# Minibinder mutations against a Terrisporobacter (Fe-S)-binding protein

A tyrosine stands out as the only aromatic residue in this site on an (Fe-S)-binding protein from Terrisporobacter sp. The starting minibinder has 63 residues and faces the site with two helices. All structures and outcomes here are computed predictions, not measurements.

Target sequence: MFLKSIELTFMQPSISQTNNIRIRGEFTTSIEGLFPYLNTYLKDGIYNKEASTLTFVYNSKIINLQKDEVIVSKISSKVDAIETLEYIKYIINDCYDKKSEITPNYNSKNLISAVDIYEYLPKINCGKCGVTTCLAFADKLMKGQFNPNRCVHLYEVSNKDNKEEVENMVLALGYYL

Starting binder: GKEMRKEIDEILDKLNYIELYMVSLVKKYKKEGSDGAKKAVPTLIPAIFKVDAAYQEFAALLN

The predicted pose of the binder on its target:
Amino acid sequence: MFLKSIELTFMQPSISQTNNIRIRGEFTTSIEGLFPYLNTYLKDGIYNKEASTLTFVYNSKIINLQKDEVIVSKISSKVDAIETLEYIKYIINDCYDKKSEITPNYNSKNLISAVDIYEYLPKINCGKCGVTTCLAFADKLMKGQFNPNRCVHLYEVSNKDNKEEVENMVLALGYYL
Amino acid sequence: GKEMRKEIDEILDKLNYIELYMVSLVKKYKKEGSDGAKKAVPTLIPAIFKVDAAYQEFAALLN
């Protein structure tokens, strides 16, 4: 078996019953060489070749595969986390086992536009982030040039849900928070 | 003076309205649009950025 286990190494504390917990799981072996095959295997994934990341959606969860670990967003419980990590292990191993039957795709594939990010921004064009408009900020985020935390208004408590959506898209694009 | 600032603010408001309307069309066409409408989305997105660039130019006049 190519990937023997995924060890849960981080689980975000939950204060209330929300489907918004982020976790990290560490791989027993690097999957970096598998990304071009996963890019074909997962038809609706986002592949960032330069960052060596691949992101896809499963059961409303956002799964960000890195070379040595996975980050999963929108987890609801520890049971959900364990089940999701087992599914991820299955997908990686199934792709590996079918490697000889898969034509690898080495091209980056992006399904997120700046307009998608802009939807969740405050849209007040205050300029506090260093660019004049929220759309320009969304473009900087899409290109990995800015961190979402430059938008002070996005990080206000009243905007918690929008903040999570923006952070999840930035992660899905292969960038750090 | 004050009359020019008021006129520029009106331009900014109208550009922002058009920008938000175009964004709403992108969402609609992606979700509910015909094949023709969905094929228009790659053209609409760069157009939104051109409207936004015009907004930025007029906003600079107020500084």

Every mutation is in the binder, and residues numbered above 100 belong to the target. The starting binder is the first running best.

1. p.Glu19Lys. Glu19, on helix 1, only grazes target Tyr118 and Leu135. Bottom line on p.Glu19Lys: predicted binding is essentially unaffected. Lys19 rests against Leu135, while binder Tyr55 loses contact with Asn125. The position seems peripheral enough to take either charge.

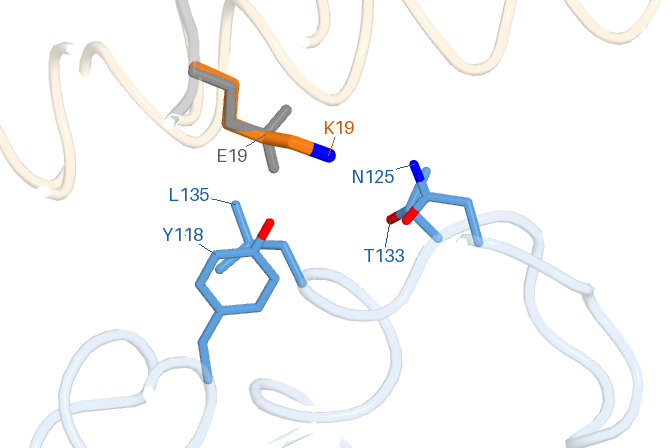
Close-up of p.Glu19Lys with Tyr118, Asn125, Thr133 and Leu135, showing the old side chain in gray, the new one in orange and target residues in blue. Only one of the repeated predictions is pictured each time, with dashes for its possible hydrogen bonds; the discussion ignores those that don't recur across predictions.

2. p.Leu20Glu. Leu20, on helix 1, lies against target Tyr118 and Lys123. With p.Leu20Glu in place, the modelled target is engaged about as well as by the running best. Glu20 keeps the Tyr118 contact and adds a hydrogen bond to it, perhaps offsetting the loss of Lys123 and of Tyr55's contact with Asn125.

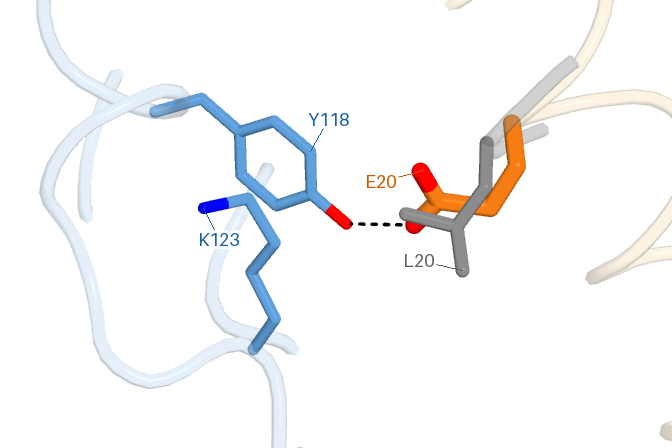
p.Leu20Glu beside target Tyr118 and Lys123.

3. p.Phe49Met. The Phe49 ring, on helix 2, covers target Ala114, Leu135 and Asp139. I'd call p.Phe49Met neutral for predicted binding. Met49 keeps Leu135 and Asp139 but not Ala114; elsewhere, Glu19 gains Leu135 and Tyr55 loses Asn125. A long, flexible hydrophobic side chain can apparently stand in for the ring.

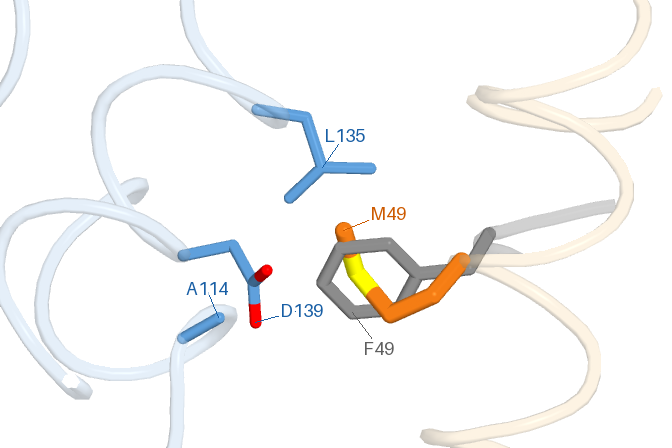
p.Phe49Met with target Ala114, Leu135 and Asp139.

4. p.Asp52Leu. Asp52, on helix 2, hydrogen-bonds to target Thr133 and sits against it and Leu135. The p.Asp52Leu variant is expected to bind far less tightly than the running best. No reliable bound arrangement emerges. Leucine is similar in shape but its side chain cannot hydrogen-bond, suggesting that the polar link to Thr133 anchors this helix.

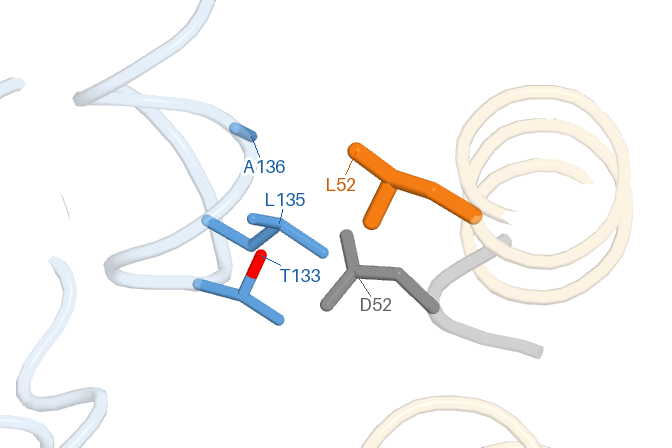
p.Asp52Leu with target Thr133, Leu135 and Ala136.

5. p.Gln56Glu. Gln56, further along helix 2, touches target Thr132. With p.Gln56Glu in place, the binder underperforms the running best in the prediction. Glu56 reaches both Thr132 and Thr133, so lost packing is not the explanation. A negative charge one turn from binder Asp52 may be unfavorable.

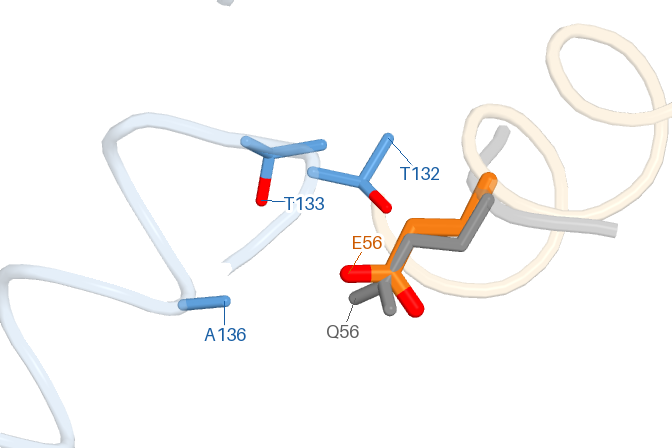
p.Gln56Glu near target Thr132, Thr133 and Ala136.

6. p.Phe49Tyr. This mutation adds a hydroxyl to the ring that meets target Ala114, Leu135 and Asp139. Bottom line on p.Phe49Tyr: computed binding is about the same. Tyr49 retains only Leu135, which suggests that covering this leucine is the main job of the position.

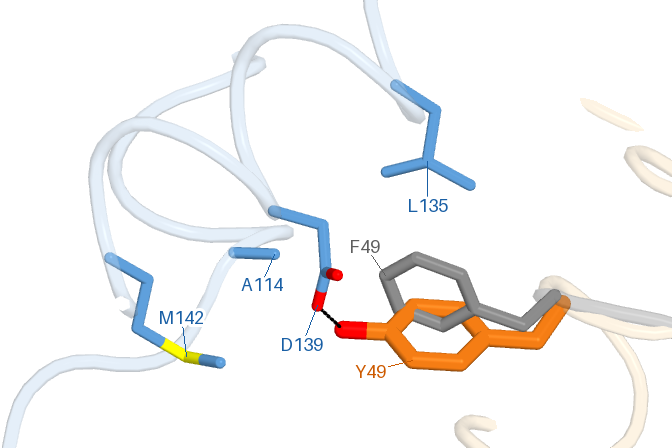
p.Phe49Tyr among target Ala114, Leu135, Asp139 and Met142.

7. p.Tyr55Phe. Tyr55, on helix 2, leans on target Asn125 and Thr133. With p.Tyr55Phe in place, the target is predicted to be engaged about as well as by the running best. Phe55 leaves Asn125 but stays on Thr133. In this background, the hydroxyl appears to contribute little.

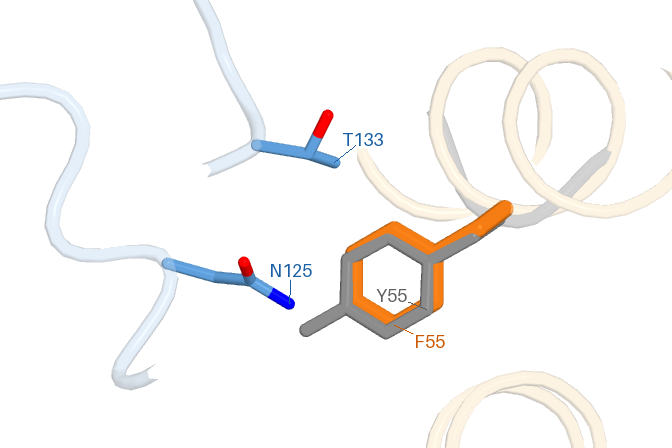
p.Tyr55Phe beside target Asn125 and Thr133.

8. p.Lys27Asn. Lys27, on helix 1, lies against target Glu119 and forms a salt bridge with it. I'd call p.Lys27Asn neutral for modelled binding. Asn27 still touches Glu119 and hydrogen-bonds to it, so the positive charge looks dispensable.

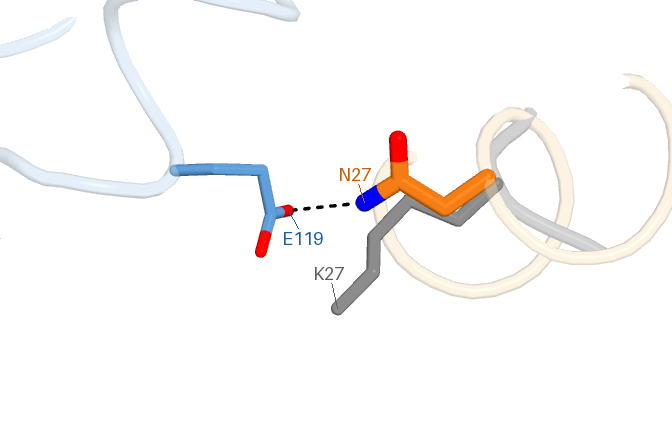
p.Lys27Asn facing target Glu119.

9. p.Ile48Arg. Ile48, on helix 2, just brushes target Leu135. The p.Ile48Arg variant should, by prediction, bind far less tightly than the running best. The binder cannot be placed with confidence. Arginine probably brings too much bulk and charge to the hydrophobic patch around target Val115 and Leu135, though it could also disturb the binder's own packing.

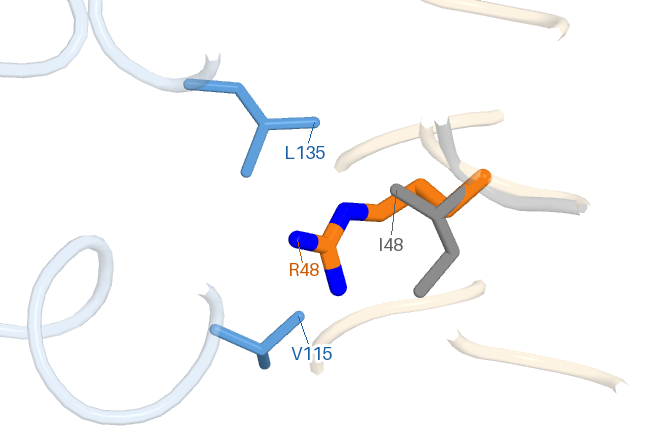
p.Ile48Arg laid onto the earlier design's pose, with target Val115 and Leu135.

10. p.Lys27Phe. An aromatic ring replaces the lysine that pairs with target Glu119. With p.Lys27Phe in place, the binder is predicted to outperform the running best. Phe27 spreads across Val115, Asp116 and Glu119, and on the other helix Tyr55 gains a hydrogen bond to Asn125. Broad packing on the target helix seems worth more than the salt bridge. This design becomes the running best, and Phe27 is carried forward.

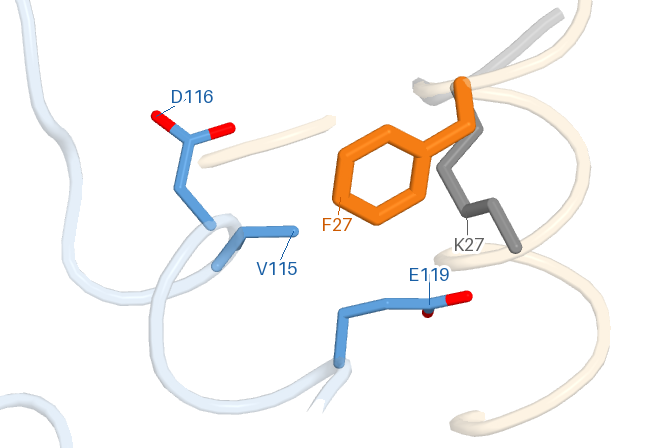
p.Lys27Phe with target Val115, Asp116 and Glu119.

11. p.Asp52Leu. Now in the Phe27 background, this mutation again replaces the aspartate that hydrogen-bonds to target Thr133 and touches Leu135. Bottom line on p.Asp52Leu: much poorer predicted binding. Once more the complex has no dependable pose. The added packing on helix 1 apparently cannot make up for losing Asp52.

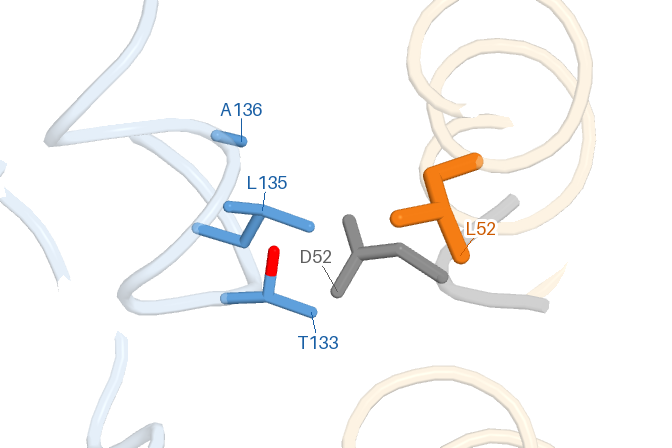
p.Asp52Leu in the Phe27 background, with target Thr133, Leu135 and Ala136.

12. p.Phe49Leu. A shorter, branched side chain replaces the ring over target Ala114, Leu135 and Asp139. With p.Phe49Leu in place, the modelled target is engaged worse than by the running best. Leu49 keeps the same partners as the tolerated Met49, so its own contacts do not explain the drop. Elsewhere, Leu20 loses Lys123, Val23 loses Val115 and Tyr55 loses its hydrogen bond, while Glu19 gains Leu135 and Ile45 gains Ser113. Leucine's shape may reseat the binder, although methionine was tried in a different background.

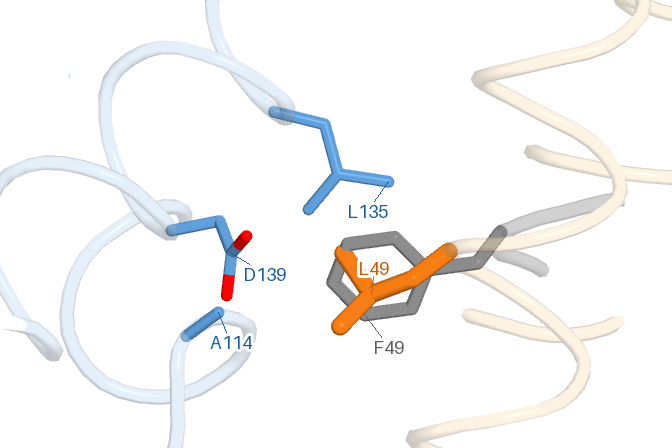
p.Phe49Leu with target Ala114, Leu135 and Asp139.

13. p.Tyr55Phe. In the Phe27 background, Tyr55 hydrogen-bonds to target Asn125 as well as touching it and Thr133. I'd call p.Tyr55Phe a heavy loser for predicted binding. Phe55 makes no consistent target contact. Leu20 slips off Tyr118 and Val23 off Val115, while Asn16 meets Asn125, and Glu19 and Ile48 meet Leu135. The contrast with design 7 suggests that the hydroxyl helps position the binder in this background, though the wider shift makes the hydrogen bond's own share uncertain.

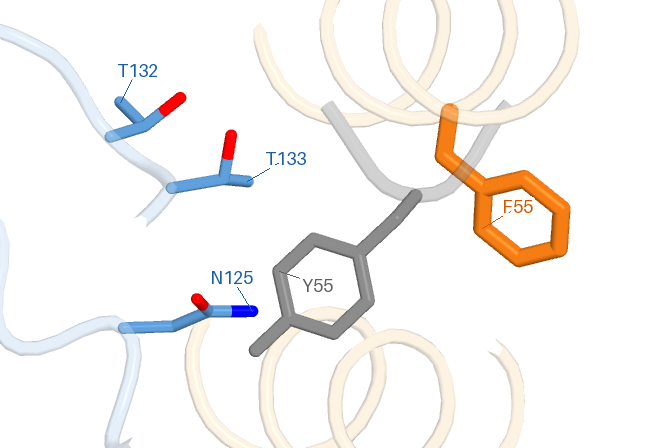
p.Tyr55Phe in the Phe27 background, with target Asn125, Thr132 and Thr133.

14. p.Leu20Phe. Leu20 again starts out against target Tyr118 and Lys123. The p.Leu20Phe variant is expected to bind less tightly than the running best. Phe20 keeps both partners, but Tyr55's hydrogen bond to Asn125 disappears. Since glutamate was tolerated earlier, the ring's bulk may be the problem, though the contacts do not settle this.

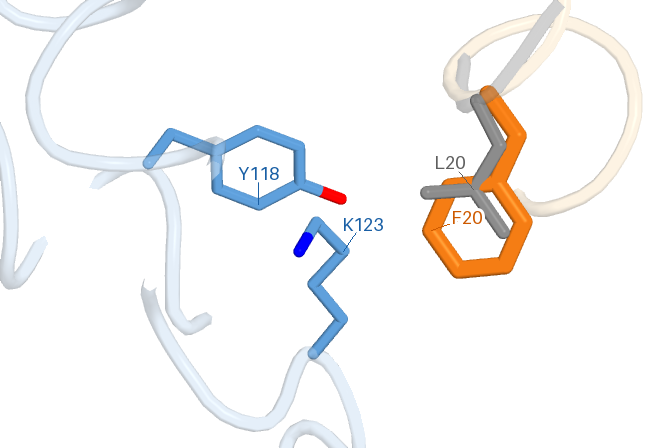
p.Leu20Phe beside target Tyr118 and Lys123.

15. p.Asn16Val. Asn16, on helix 1, makes only glancing contact with target Tyr118 and Asn125. With p.Asn16Val in place, the binder roughly matches the running best in computed binding. Val16 merely skims Asn125, as befits an edge position. Tyr55's hydrogen bond is lost here too, so that loss alone probably does not explain the drops in designs 12 to 14.

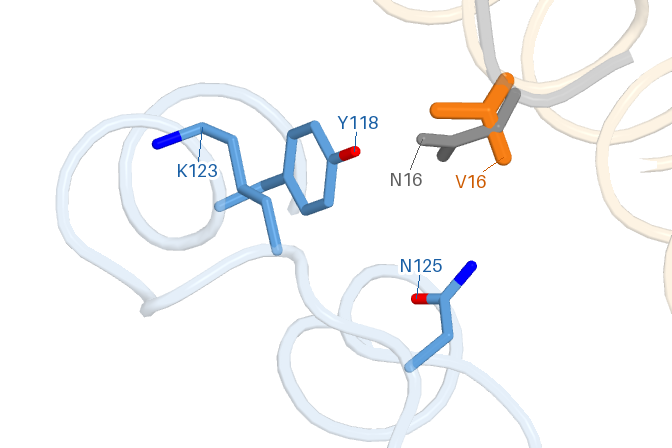
p.Asn16Val near target Tyr118, Lys123 and Asn125.

16. p.Phe49Lys. A long, positively charged side chain replaces the ring on target Ala114, Leu135 and Asp139. Bottom line on p.Phe49Lys: far poorer predicted binding. No convincing complex forms. Although Asp139 offers an opposite charge, the cost of putting an ammonium group against Ala114 and Leu135 probably dominates.

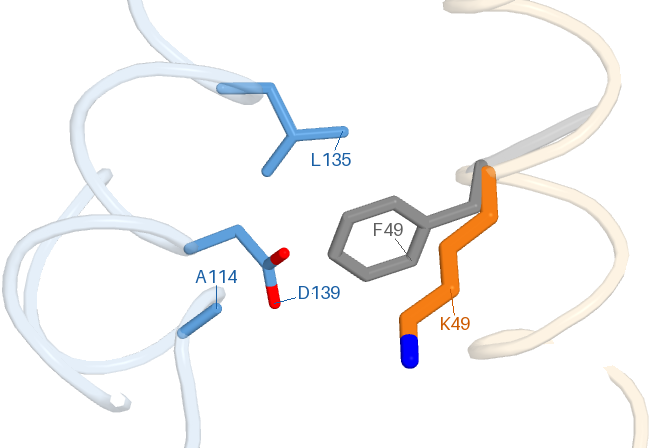
p.Phe49Lys laid onto the earlier design's pose, with target Ala114, Leu135 and Asp139.

17. p.Val26Tyr. Val26, on helix 1, scarcely reaches target Val115. With p.Val26Tyr in place, the target is predicted to be engaged better than by the running best. Tyr26 lies against Val115 and Asp116 and hydrogen-bonds to Ser113 and Asp116. Its longer reach and polar tip seem to suit this mixed surface, outweighing the loss of Leu20's contact with Lys123 and Tyr55's hydrogen bond. This design becomes the running best.

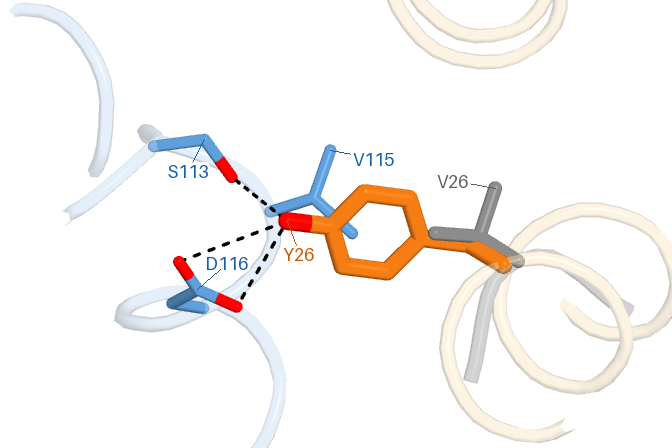
p.Val26Tyr with target Ser113, Val115 and Asp116.

The best design overall is p.Val26Tyr+p.Lys27Phe. It is predicted to bind far better than the starting binder, and its interface is modelled with confidence.

Final binder: GKEMRKEIDEILDKLNYIELYMVSLYFKYKKEGSDGAKKAVPTLIPAIFKVDAAYQEFAALLN

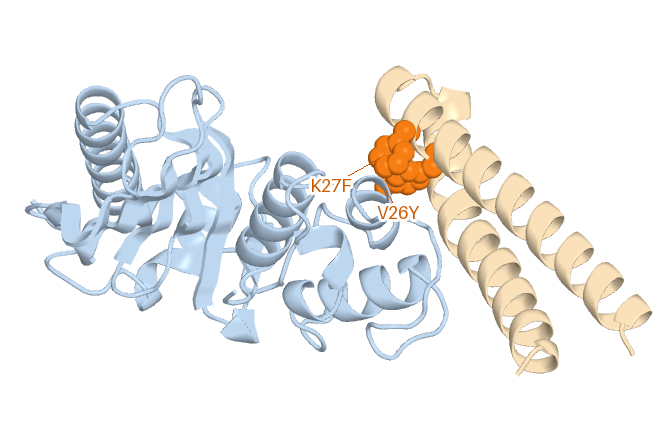
The whole final complex, with the target in pale blue, the binder in pale orange, and binder Tyr26 and Phe27 as orange spheres.

On binder helix 1, the predictions favor aromatic cover for target Val115 and Asp116: phenylalanine at 27, and tyrosine at 26, where it can also hydrogen-bond to Ser113 and Asp116. Alongside them, Lys30 forms a salt bridge with Asp116 and Val23 meets Val115 and Tyr118, though neither position is varied. Position 20 favors a medium-sized side chain against Tyr118 over phenylalanine. Positions 16 and 19 appear permissive.

On helix 2, the predictions favor Asp52 as the hydrogen-bond partner of target Thr133, Tyr55 beside Asn125 and neutral Gln56 at Thr132. Ile48 supplies hydrophobic contact with Val115, and position 49 suits phenylalanine over Leu135, with methionine or tyrosine tolerated in the starting background. They disfavor arginine at 48, lysine or leucine at 49, leucine at 52, glutamate at 56 and, once Phe27 is present, removal of the Tyr55 hydroxyl.